# Reshaping a nanobody against a RelE/ParE family toxin

The target was a type II toxin-antitoxin system RelE/ParE family toxin from the PVC group of bacteria, and the sequence may be one domain of it. The binder was a 115-residue nanobody (VHH).

Target sequence: MKRKITFYETAEGASPVEKFLRKQTVQVRKAVAAGFMHIQNDTNPEHLFRKMTATDGLWEIRIKQGGNIFRLLCFFHGSELIVVASGFQKKTQKTPRQEIKTAEARKKDYFRRQAQ

Starting nanobody: QVQLVESGGGLVQAGGSLRLSCAASGFTSRNYIVYWYRQAPGKEREWVAAIFPFLDVTEYADSVKGRFTISRDNAKNTVYLQMNSLKPEDTAVYYCYVQNRGDYWGQGTQVTVSA

The predicted pose of the binder on its target:
């Protein structure tokens, strides 16, 4: 594999992305898993995994399933580790500013705790 | 002190079945993907199956779909690979692998499928 995916965890060990994804149907979770396999093998179409402009180094994973778009905001730790920070479902093309702020805060928390 | 220990390998005739186990210890999180890989002599290590426990979904390489099933017993922190309808081409050392704040490989278990 060319890349690795892991989930952000709070200091208490909770995973907000896991909670979000477990509320989704099995079809959505399967589509997310398939997208992860493509990203890890560097075989993903460009629209599935893109760097976000005007953010503090966030990337977006976009999963289409059943007429819905599911978005996972993530960031790199080094060149090969992708940390998934938040997940949400929106019917619009734009990512809400609040979701970006949440993911950026989690990125900051992640690196602060890695330095410890 | 993260450890992965495979077991359940052996010699079996073509058409037979084996169940491999991967016992995991030392992980503090359940948000990791567990993979099975295999390596035949003189070949590169290839992916076989993956389980996403936090998503309750599985993925398989095309060469094993319909014959192999990956599953997890959360109470035992153990992932299984049920291998049915085995073929001589399935002969390999089988490894479990976890990608979680590092790369963790088991030591491997030999599977030999005779004609």
């Amino acid at each position: 594999m060319k890349r690795k995916i892991t989930f952000y965890e709070t200091a208490e060990g909770a995973s907000p992305v896991e909670k979000f994804l477990r509320k989704q149907t099995v079809q959505v979770r399967k589509a997310v898993a398939a997208g992860f396999m493509h990203i890890q093998n560097d075989t993903n179409p460009e629209h599935l995994f893109r760097k976000m402009t005007a953010t503090d180094g966030l990337w977006e994973i976009r999963i289409k399933q059943g007429g819905n778009i599911f978005r996972l905001l993530c960031f790199f730790h080094g060149s090969e580790l992708i940390v998934v920070a938040s997940g949400f479902q929106k019917k619009t093309q734009k990512t809400p500013r609040q979701e970006i702020k949440t993911a950026e805060a989690r990125k900051k928390d992640y690196f602060r705790r890695q330095a410890q | 002190q993260v450890q992965l220990v495979e077991s359940g390998g052996g010699l079996v005739q073509a058409g037979g079945s084996l169940r491999l186990s991967c016992a995991a210890s030392g992980f503090t999180s359940r948000n990791y993907i567990v993979y099975w890989y295999r390596q035949a002599p003189g070949k590169e290590r290839e992916w076989v199956a993956a389980i996403f426990p936090f998503l309750d979904v599985t993925e398989y390489a095309d060469s094993v779909k319909g014959r192999f099933t990956i599953s997890r017993d959360n109470a035992k922190n153990t992932v299984y690979l049920q291998m049915n309808s085995l073929k001589p081409e399935d002969t390999a050392v089988y490894y479990c692998y976890v990608q979680n704040r590092g790369d963790y490989w088991g030591q491997g278990t030999q599977v030999t499928v005779s004609a």

Residues are numbered sequentially along each chain, without an antibody numbering scheme. Every structure and effect described here was predicted by computer, not measured.

The site combined target strands, including K4 to F7, with helices running through E18 to R22 and R29 to N41, plus the loop residues M1 and E9. At the start, the nanobody's CDR2 lay against the helices and F7, CDR1 reached target M1, E9, M37 and Q40, and CDR3 met target K4 and E9. Each mutant was built on, and compared with, the best design up to that point, called the parent.

## 1. F54→N

With F54→N in CDR2, the mutant ranked about the same as the starting design, which remained the parent. Phenylalanine had packed against target F7 and E18, and its backbone had hydrogen-bonded to target R22. The smaller, polar asparagine kept E18 and that bond but let go of F7, which binder L55 picked up. That handover may have offset the missing ring, although binder S29 and R101 also lost their bonds to target E9.

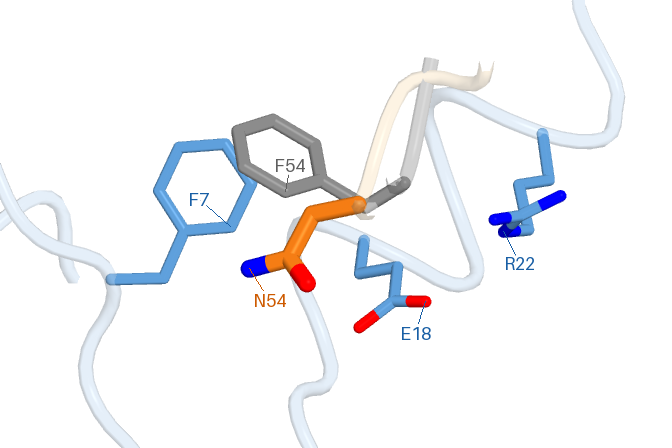
F54→N near target F7, E18 and R22, with the old side chain in gray, the new one in orange and target residues in blue. Only one of the repeated predictions is pictured each time, with dashes for its possible hydrogen bonds; the text counts only contacts that most of the models share.

## 2. V34→T

Predicted affinity held steady after V34→T in CDR1, and the change was not kept. Neither valine nor the similarly shaped threonine had a stable contact with the target, so the added hydroxyl found no partner there. Binder R101 lost its salt bridge to target E9 at no evident cost.

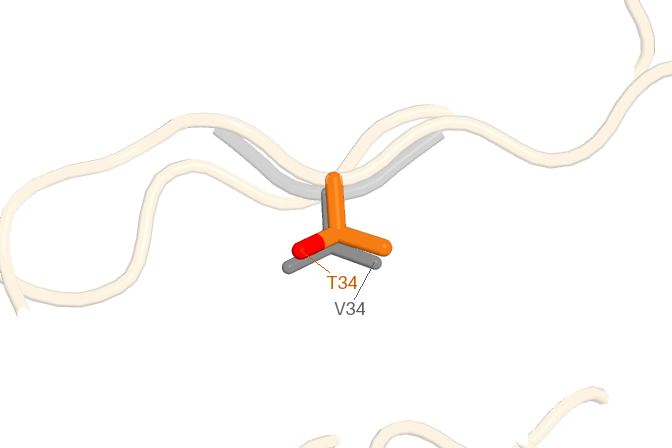
V34→T, with no target residue close enough to be drawn.

## 3. E59→N

The CDR2 change E59→N left the nanobody about as likely to bind, by the model, so the parent stayed. Glutamate had formed a salt bridge with target K30, whereas the shorter, neutral asparagine only brushed target A33, A34 and M37. Binder T58 also lost its backbone hydrogen bond to K30, while binder P53 gained packing on target F7. The links to K30 therefore seemed dispensable.

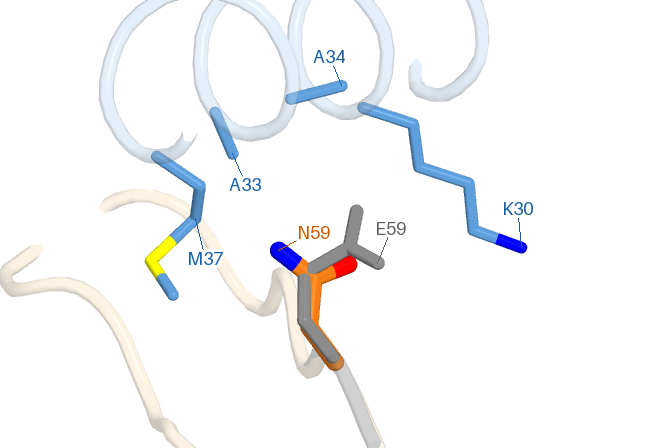
E59→N beside target K30, A33, A34 and M37.

## 4. F52→G

F52→G, also in CDR2, ranked far worse and was discarded. The phenylalanine had rested on target A33, F36 and M37, a hydrophobic patch on one helix face. With glycine, the complex could not be modelled reliably. Removing the side chain probably left that patch uncovered, and it may also have loosened the loop.

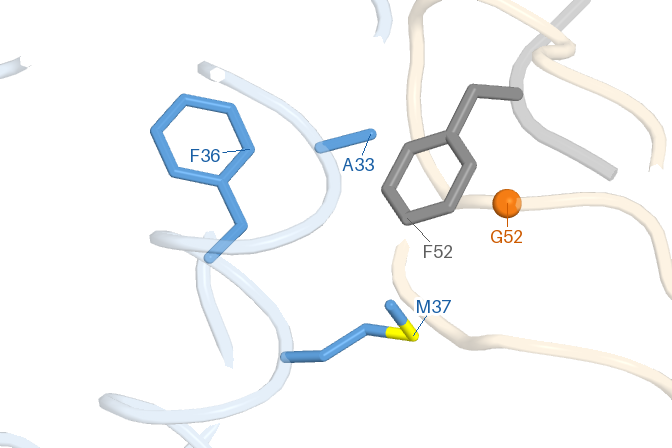
F52→G at target A33, F36 and M37.

## 5. D103→E

D103→E in CDR3 outperformed the starting design in silico and became the parent. Aspartate had packed on target K4, yet the longer glutamate held no consistent contact in this model. The gains appeared in CDR1, where binder N31 met target F7 and E9 and binder I33 met F7. Meanwhile, binder T58 and E59 lost their bonds to target K30. A small shift of the whole nanobody may have been responsible, since the glutamate's own contacts did not explain the improvement.

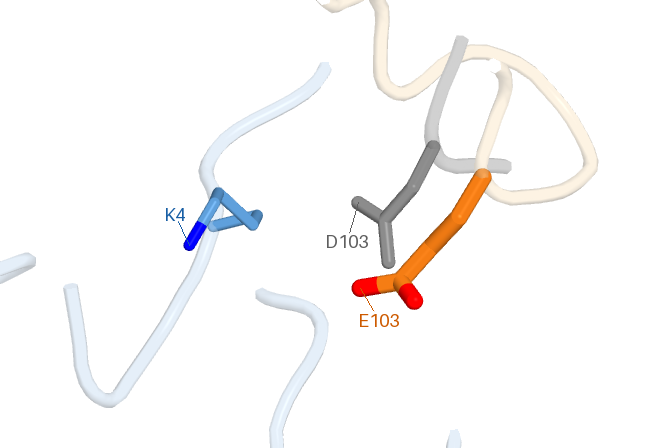
D103→E near target K4.

## 6. R30→N + P53→L + G102→N

Predicted affinity rose with R30→N + P53→L + G102→N, and all three were carried forward. Binder positions 30 in CDR1 and 102 in CDR3 had no lasting target contact before or after. In CDR2, proline had packed on target F7, while leucine only grazed target R22.

Elsewhere, binder T58 and E59 recovered their bonds to target K30, and binder Y35 traded packing on target Q40 for M37. Binder I33 and V57 came away from target F7 and A33, respectively. Replacing a proline and a glycine could have altered the loop shapes, but no single change could be credited.

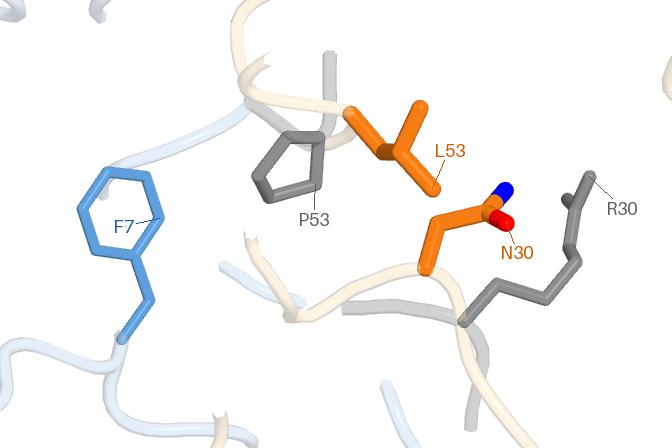
P53→L and R30→N, shown with target F7.

## 7. F52→A + D56→S + N100→Q

The mutant F52→A + D56→S + N100→Q was far less likely to bind, by the model, and was dropped. No trustworthy pose emerged. In the parent, binder D56 in CDR2 and N100 in CDR3 had only skimmed target R22 and K4, respectively, whereas F52 had covered target A33, F36 and M37. Given mutant 4, shrinking that ring to a methyl group was the likeliest cause, though the other changes may have contributed.

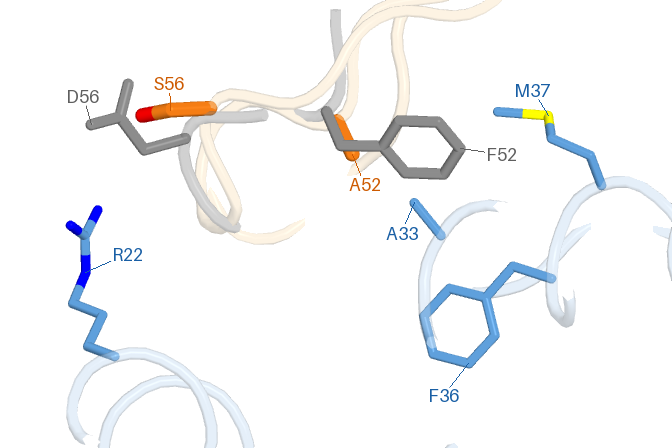
F52→A and D56→S among target R22, A33, F36 and M37.

## 8. F52→M

Predicted affinity fell sharply with F52→M, leaving the parent in place. Methionine still packed on target A33 and F36 but no longer on M37. Binder N31 lost its hydrogen bond to the backbone of target F7, and the bonds from binder T58 and E59 to target K30 disappeared. Being hydrophobic was apparently not enough, perhaps because a flexible chain could not stand in for a broad, rigid ring.

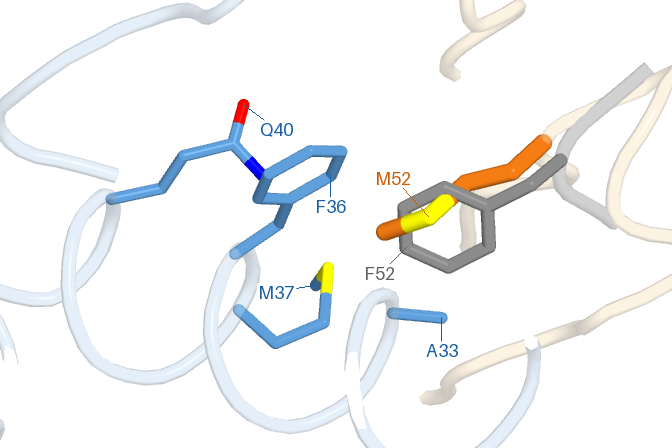
F52→M with target A33, F36, M37 and Q40.

## 9. R101→Y

R101→Y in CDR3 ranked level with the parent and was not adopted. Arginine had hydrogen-bonded to target Q114, and tyrosine instead packed against target H77 and Q114. Binder I33, E59 and Y97 gained packing on target F7, A33 and K4, respectively, while the bonds to target K30 and the contact of binder E103 with K4 were lost. The position seemed to accept either polar or aromatic contact.

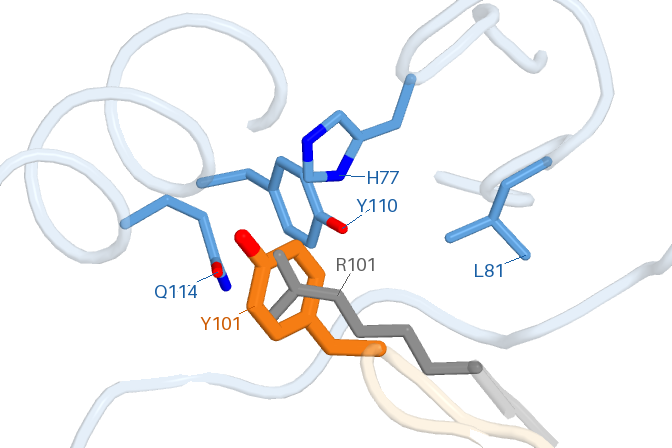
R101→Y near target H77, L81, Y110 and Q114.

## 10. F52→G + F54→R + L55→G

Together, F52→G + F54→R + L55→G underperformed severely in silico, and none was kept. The model found no convincing placement for the nanobody. Besides F52 on its helical patch, the parent had F54 on target F7 and E18, and L55 on target F7, L21 and A33 with a backbone bond to target R29. The changes stripped much of CDR2's hydrophobic surface. Since F52→G alone had been very damaging, the effects of the other two could not be read.

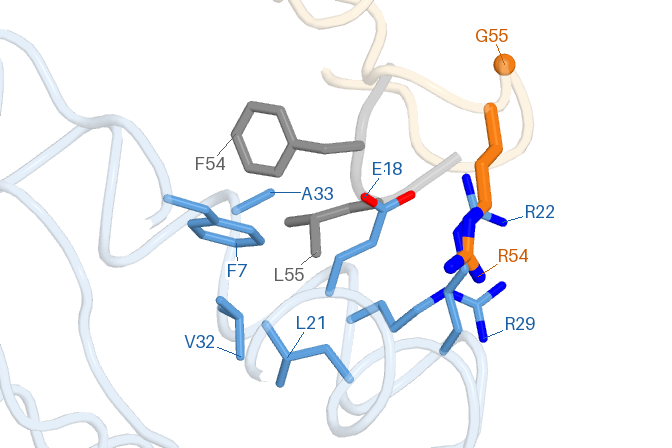
L55→G and F54→R, laid onto the parent's pose, with target F7, E18, L21, R22, R29, V32 and A33.

## 11. F52→I

F52→I ranked worse, and the parent kept its phenylalanine. Like methionine, isoleucine reached target A33 and F36 but missed M37. Binder A50 took up contact with M37 and binder V57 with target A33, while binder Y35 moved from M37 to target Q40 and the bonds to target K30 were lost. This repacking may have softened the penalty relative to methionine. Still, only phenylalanine had been seen to span the whole patch.

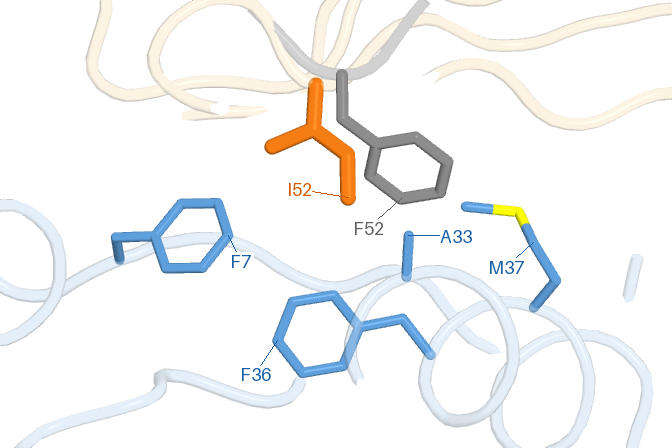
F52→I beside target F7, A33, F36 and M37.

## 12. F54→N

On the current parent, F54→N raised predicted affinity greatly, and this mutant became the new parent. Asparagine kept the phenylalanine's packing on target F7 and E18 and added a backbone hydrogen bond to target R22. Binder E59 also gained packing on target A33.

The same change had made no difference in mutant 1. There, the R22 bond had already existed and the F7 contact was lost, whereas here the bond was gained and F7 retained. The intervening changes, perhaps the neighboring P53→L, may have let the smaller residue settle better against this partly charged surface. The value of a change thus depended on its background.

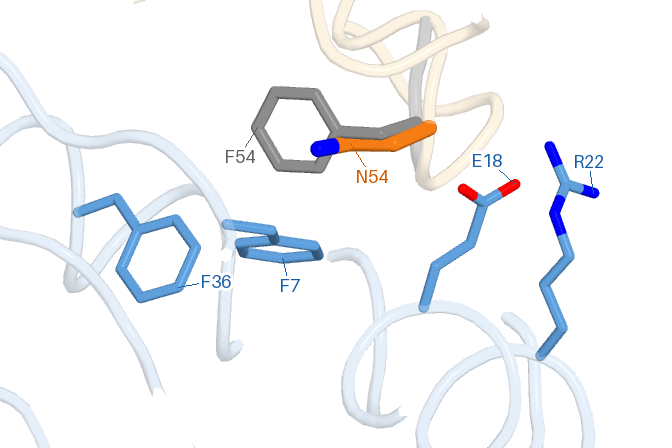
F54→N with target F7, E18, R22 and F36.

## 13. L55→F + E59→R + E103→L

Predicted affinity was essentially unmoved by L55→F + E59→R + E103→L, so the parent stood. Phenylalanine kept leucine's contacts with target F7, L21 and R29 and extended to target V32, A33 and F36. Arginine packed on target A33, A34 and M37, just as glutamate had, despite the reversed charge. Leucine at binder position 103 gave up the salt bridge that glutamate now made with target K4 and touched target M1 instead.

Elsewhere, binder D56 gained a backbone bond to target R29, while binder N54 lost target E18 and binder T58 lost its bond to target K30. Gains and losses may have cancelled, but they could not be separated.

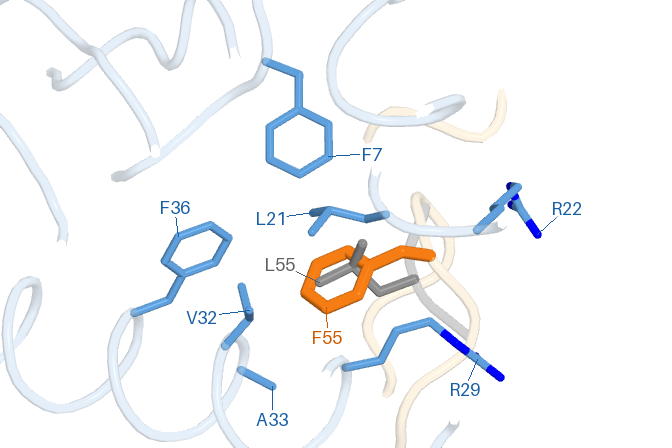
L55→F among target F7, L21, R22, R29, V32, A33 and F36.

## 14. S29→A + N30→H + N100→Q

S29→A + N30→H + N100→Q made binding less likely, by the model, and the set was rejected. In CDR1, alanine lacked the hydroxyl with which serine had hydrogen-bonded to target E9. Histidine lost asparagine's faint contact with target E18 and R22, and glutamine in CDR3 lost similarly light contact with target K4, T6 and L81.

Binder N31 also came away from E9, and binder Q99 lost hydrogen bonds to target Q40 and the backbone of target I5. A new salt bridge from binder D56 to target R22 evidently did not compensate. The combined changes seemed to loosen the hold along the target's strand.

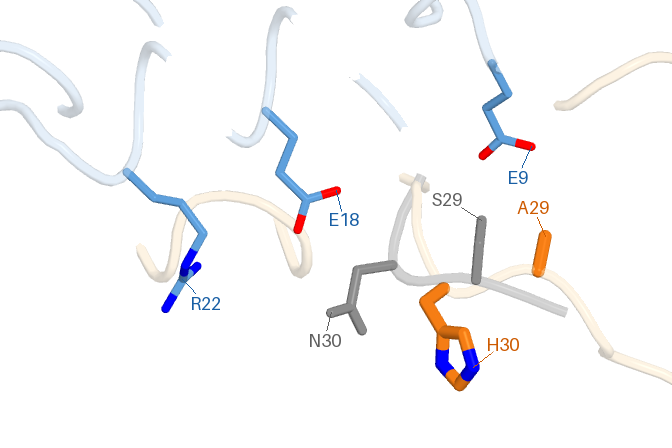
N30→H and S29→A near target E9, E18 and R22.

## 15. N100→T

The single change N100→T underperformed in silico and was set aside. Asparagine had lightly touched target K4, T6 and L81, but threonine brushed only K4. Binder E103 lost its salt bridge to K4, and binder N54 and E59 lost packing on target E18 and M37, respectively, though binder L55 gained target A33. Asparagine may have supported a CDR3 shape that the branched threonine, and possibly the longer glutamine, could not.

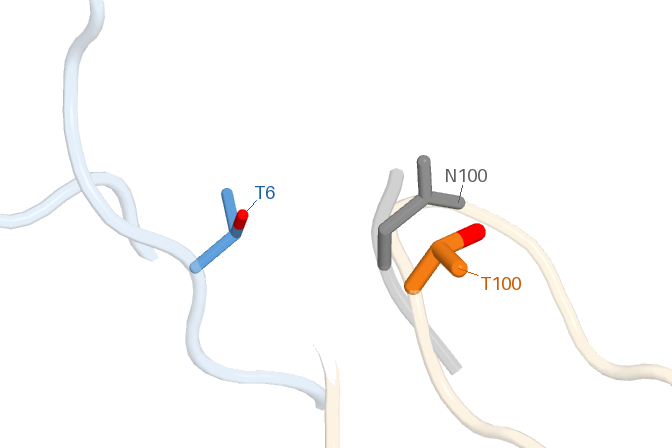
N100→T next to target T6.

## 16. S29→D

With S29→D, predicted affinity fell, and serine was retained. The hydrogen bond to target E9 vanished, as it had with alanine, and aspartate's negative charge may also have been repelled by that glutamate. Nearby, binder N31 lost its hydrogen bonds to target T6 and the F7 backbone, along with its packing on F7. Because mutant 1 had lost the serine's bond without penalty, this wider disruption of CDR1 probably mattered too.

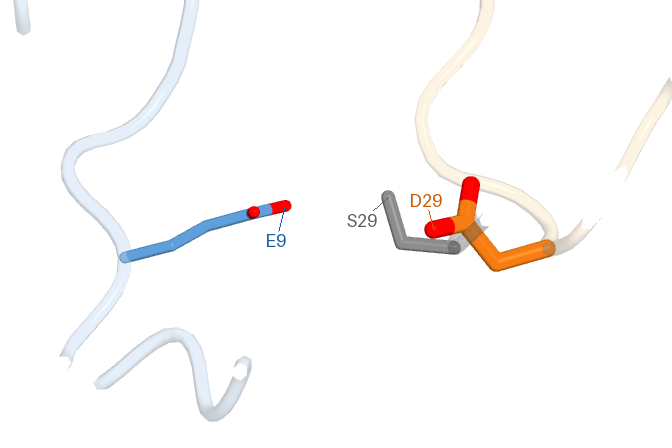
S29→D near target E9.

## 17. Y97→W

Y97→W in CDR3 ranked worse than the parent and was not kept. Tyrosine had made only glancing contact with target K4, while the larger tryptophan packed on both K4 and target M1. The contacts did not explain the decline, though the extra bulk may have fitted poorly at the base of the loop.

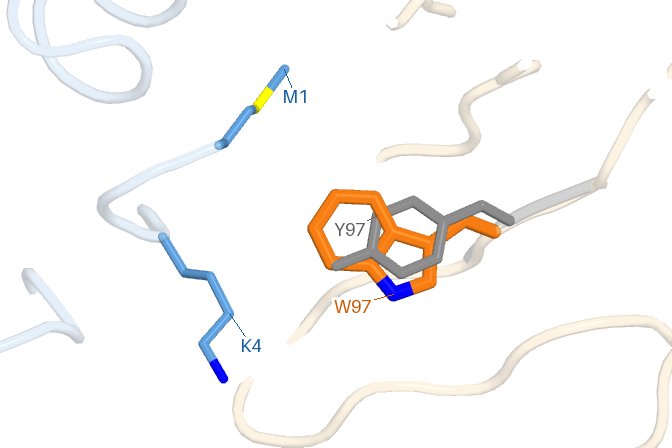
Y97→W beside target M1 and K4.

## The resulting design

The best design overall was mutant 12, which carried R30→N + P53→L + F54→N + G102→N + D103→E. It ranked far better than the starting nanobody, and its interface was predicted with confidence.

Final sequence: QVQLVESGGGLVQAGGSLRLSCAASGFTSNNYIVYWYRQAPGKEREWVAAIFLNLDVTEYADSVKGRFTISRDNAKNTVYLQMNSLKPEDTAVYYCYVQNRNEYWGQGTQVTVSA

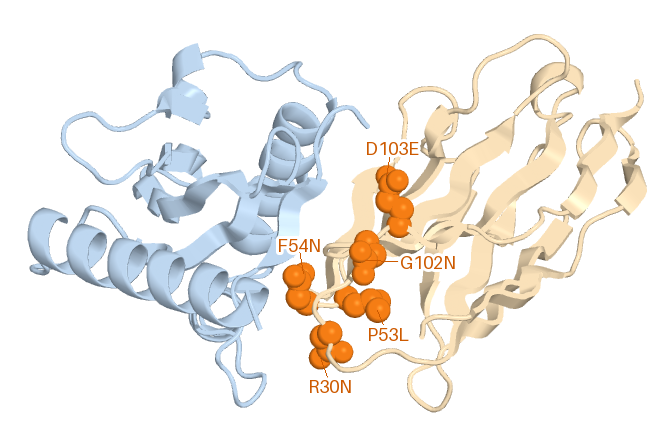
The final complex, with the target in pale blue, the nanobody in pale orange and the side chains that differ from the start as orange spheres.

## What the predictions favored

Above all, the predictions favored phenylalanine at binder position 52, spanning target A33, F36 and M37. Every mutant with a small or non-aromatic residue there ranked worse. Around it, binder Y35 and framework W47 packed on target M1 and M37, and hydrophobic L55 lay against target F7, L21 and R29. Asparagine was favored at binder position 54, meeting target F7, E18 and R22, but only once the earlier changes were present.

Along the target's strand, the predictions favored polar partners. Binder S29 and N31 hydrogen-bonded to target E9, with N31 also holding target T6 and F7. Binder Q99 bonded to target I5 and Q40, and binder E103 paired with target K4 in the final model. Binder positions 34, 59 and 101 tolerated the replacements tried, and a salt bridge to target K30 appeared optional.

The changes to avoid were removing the ring at binder position 52, placing an acid at 29 next to target E9, putting threonine at 100 and enlarging Y97 to tryptophan. Added contact alone did not reliably raise predicted affinity.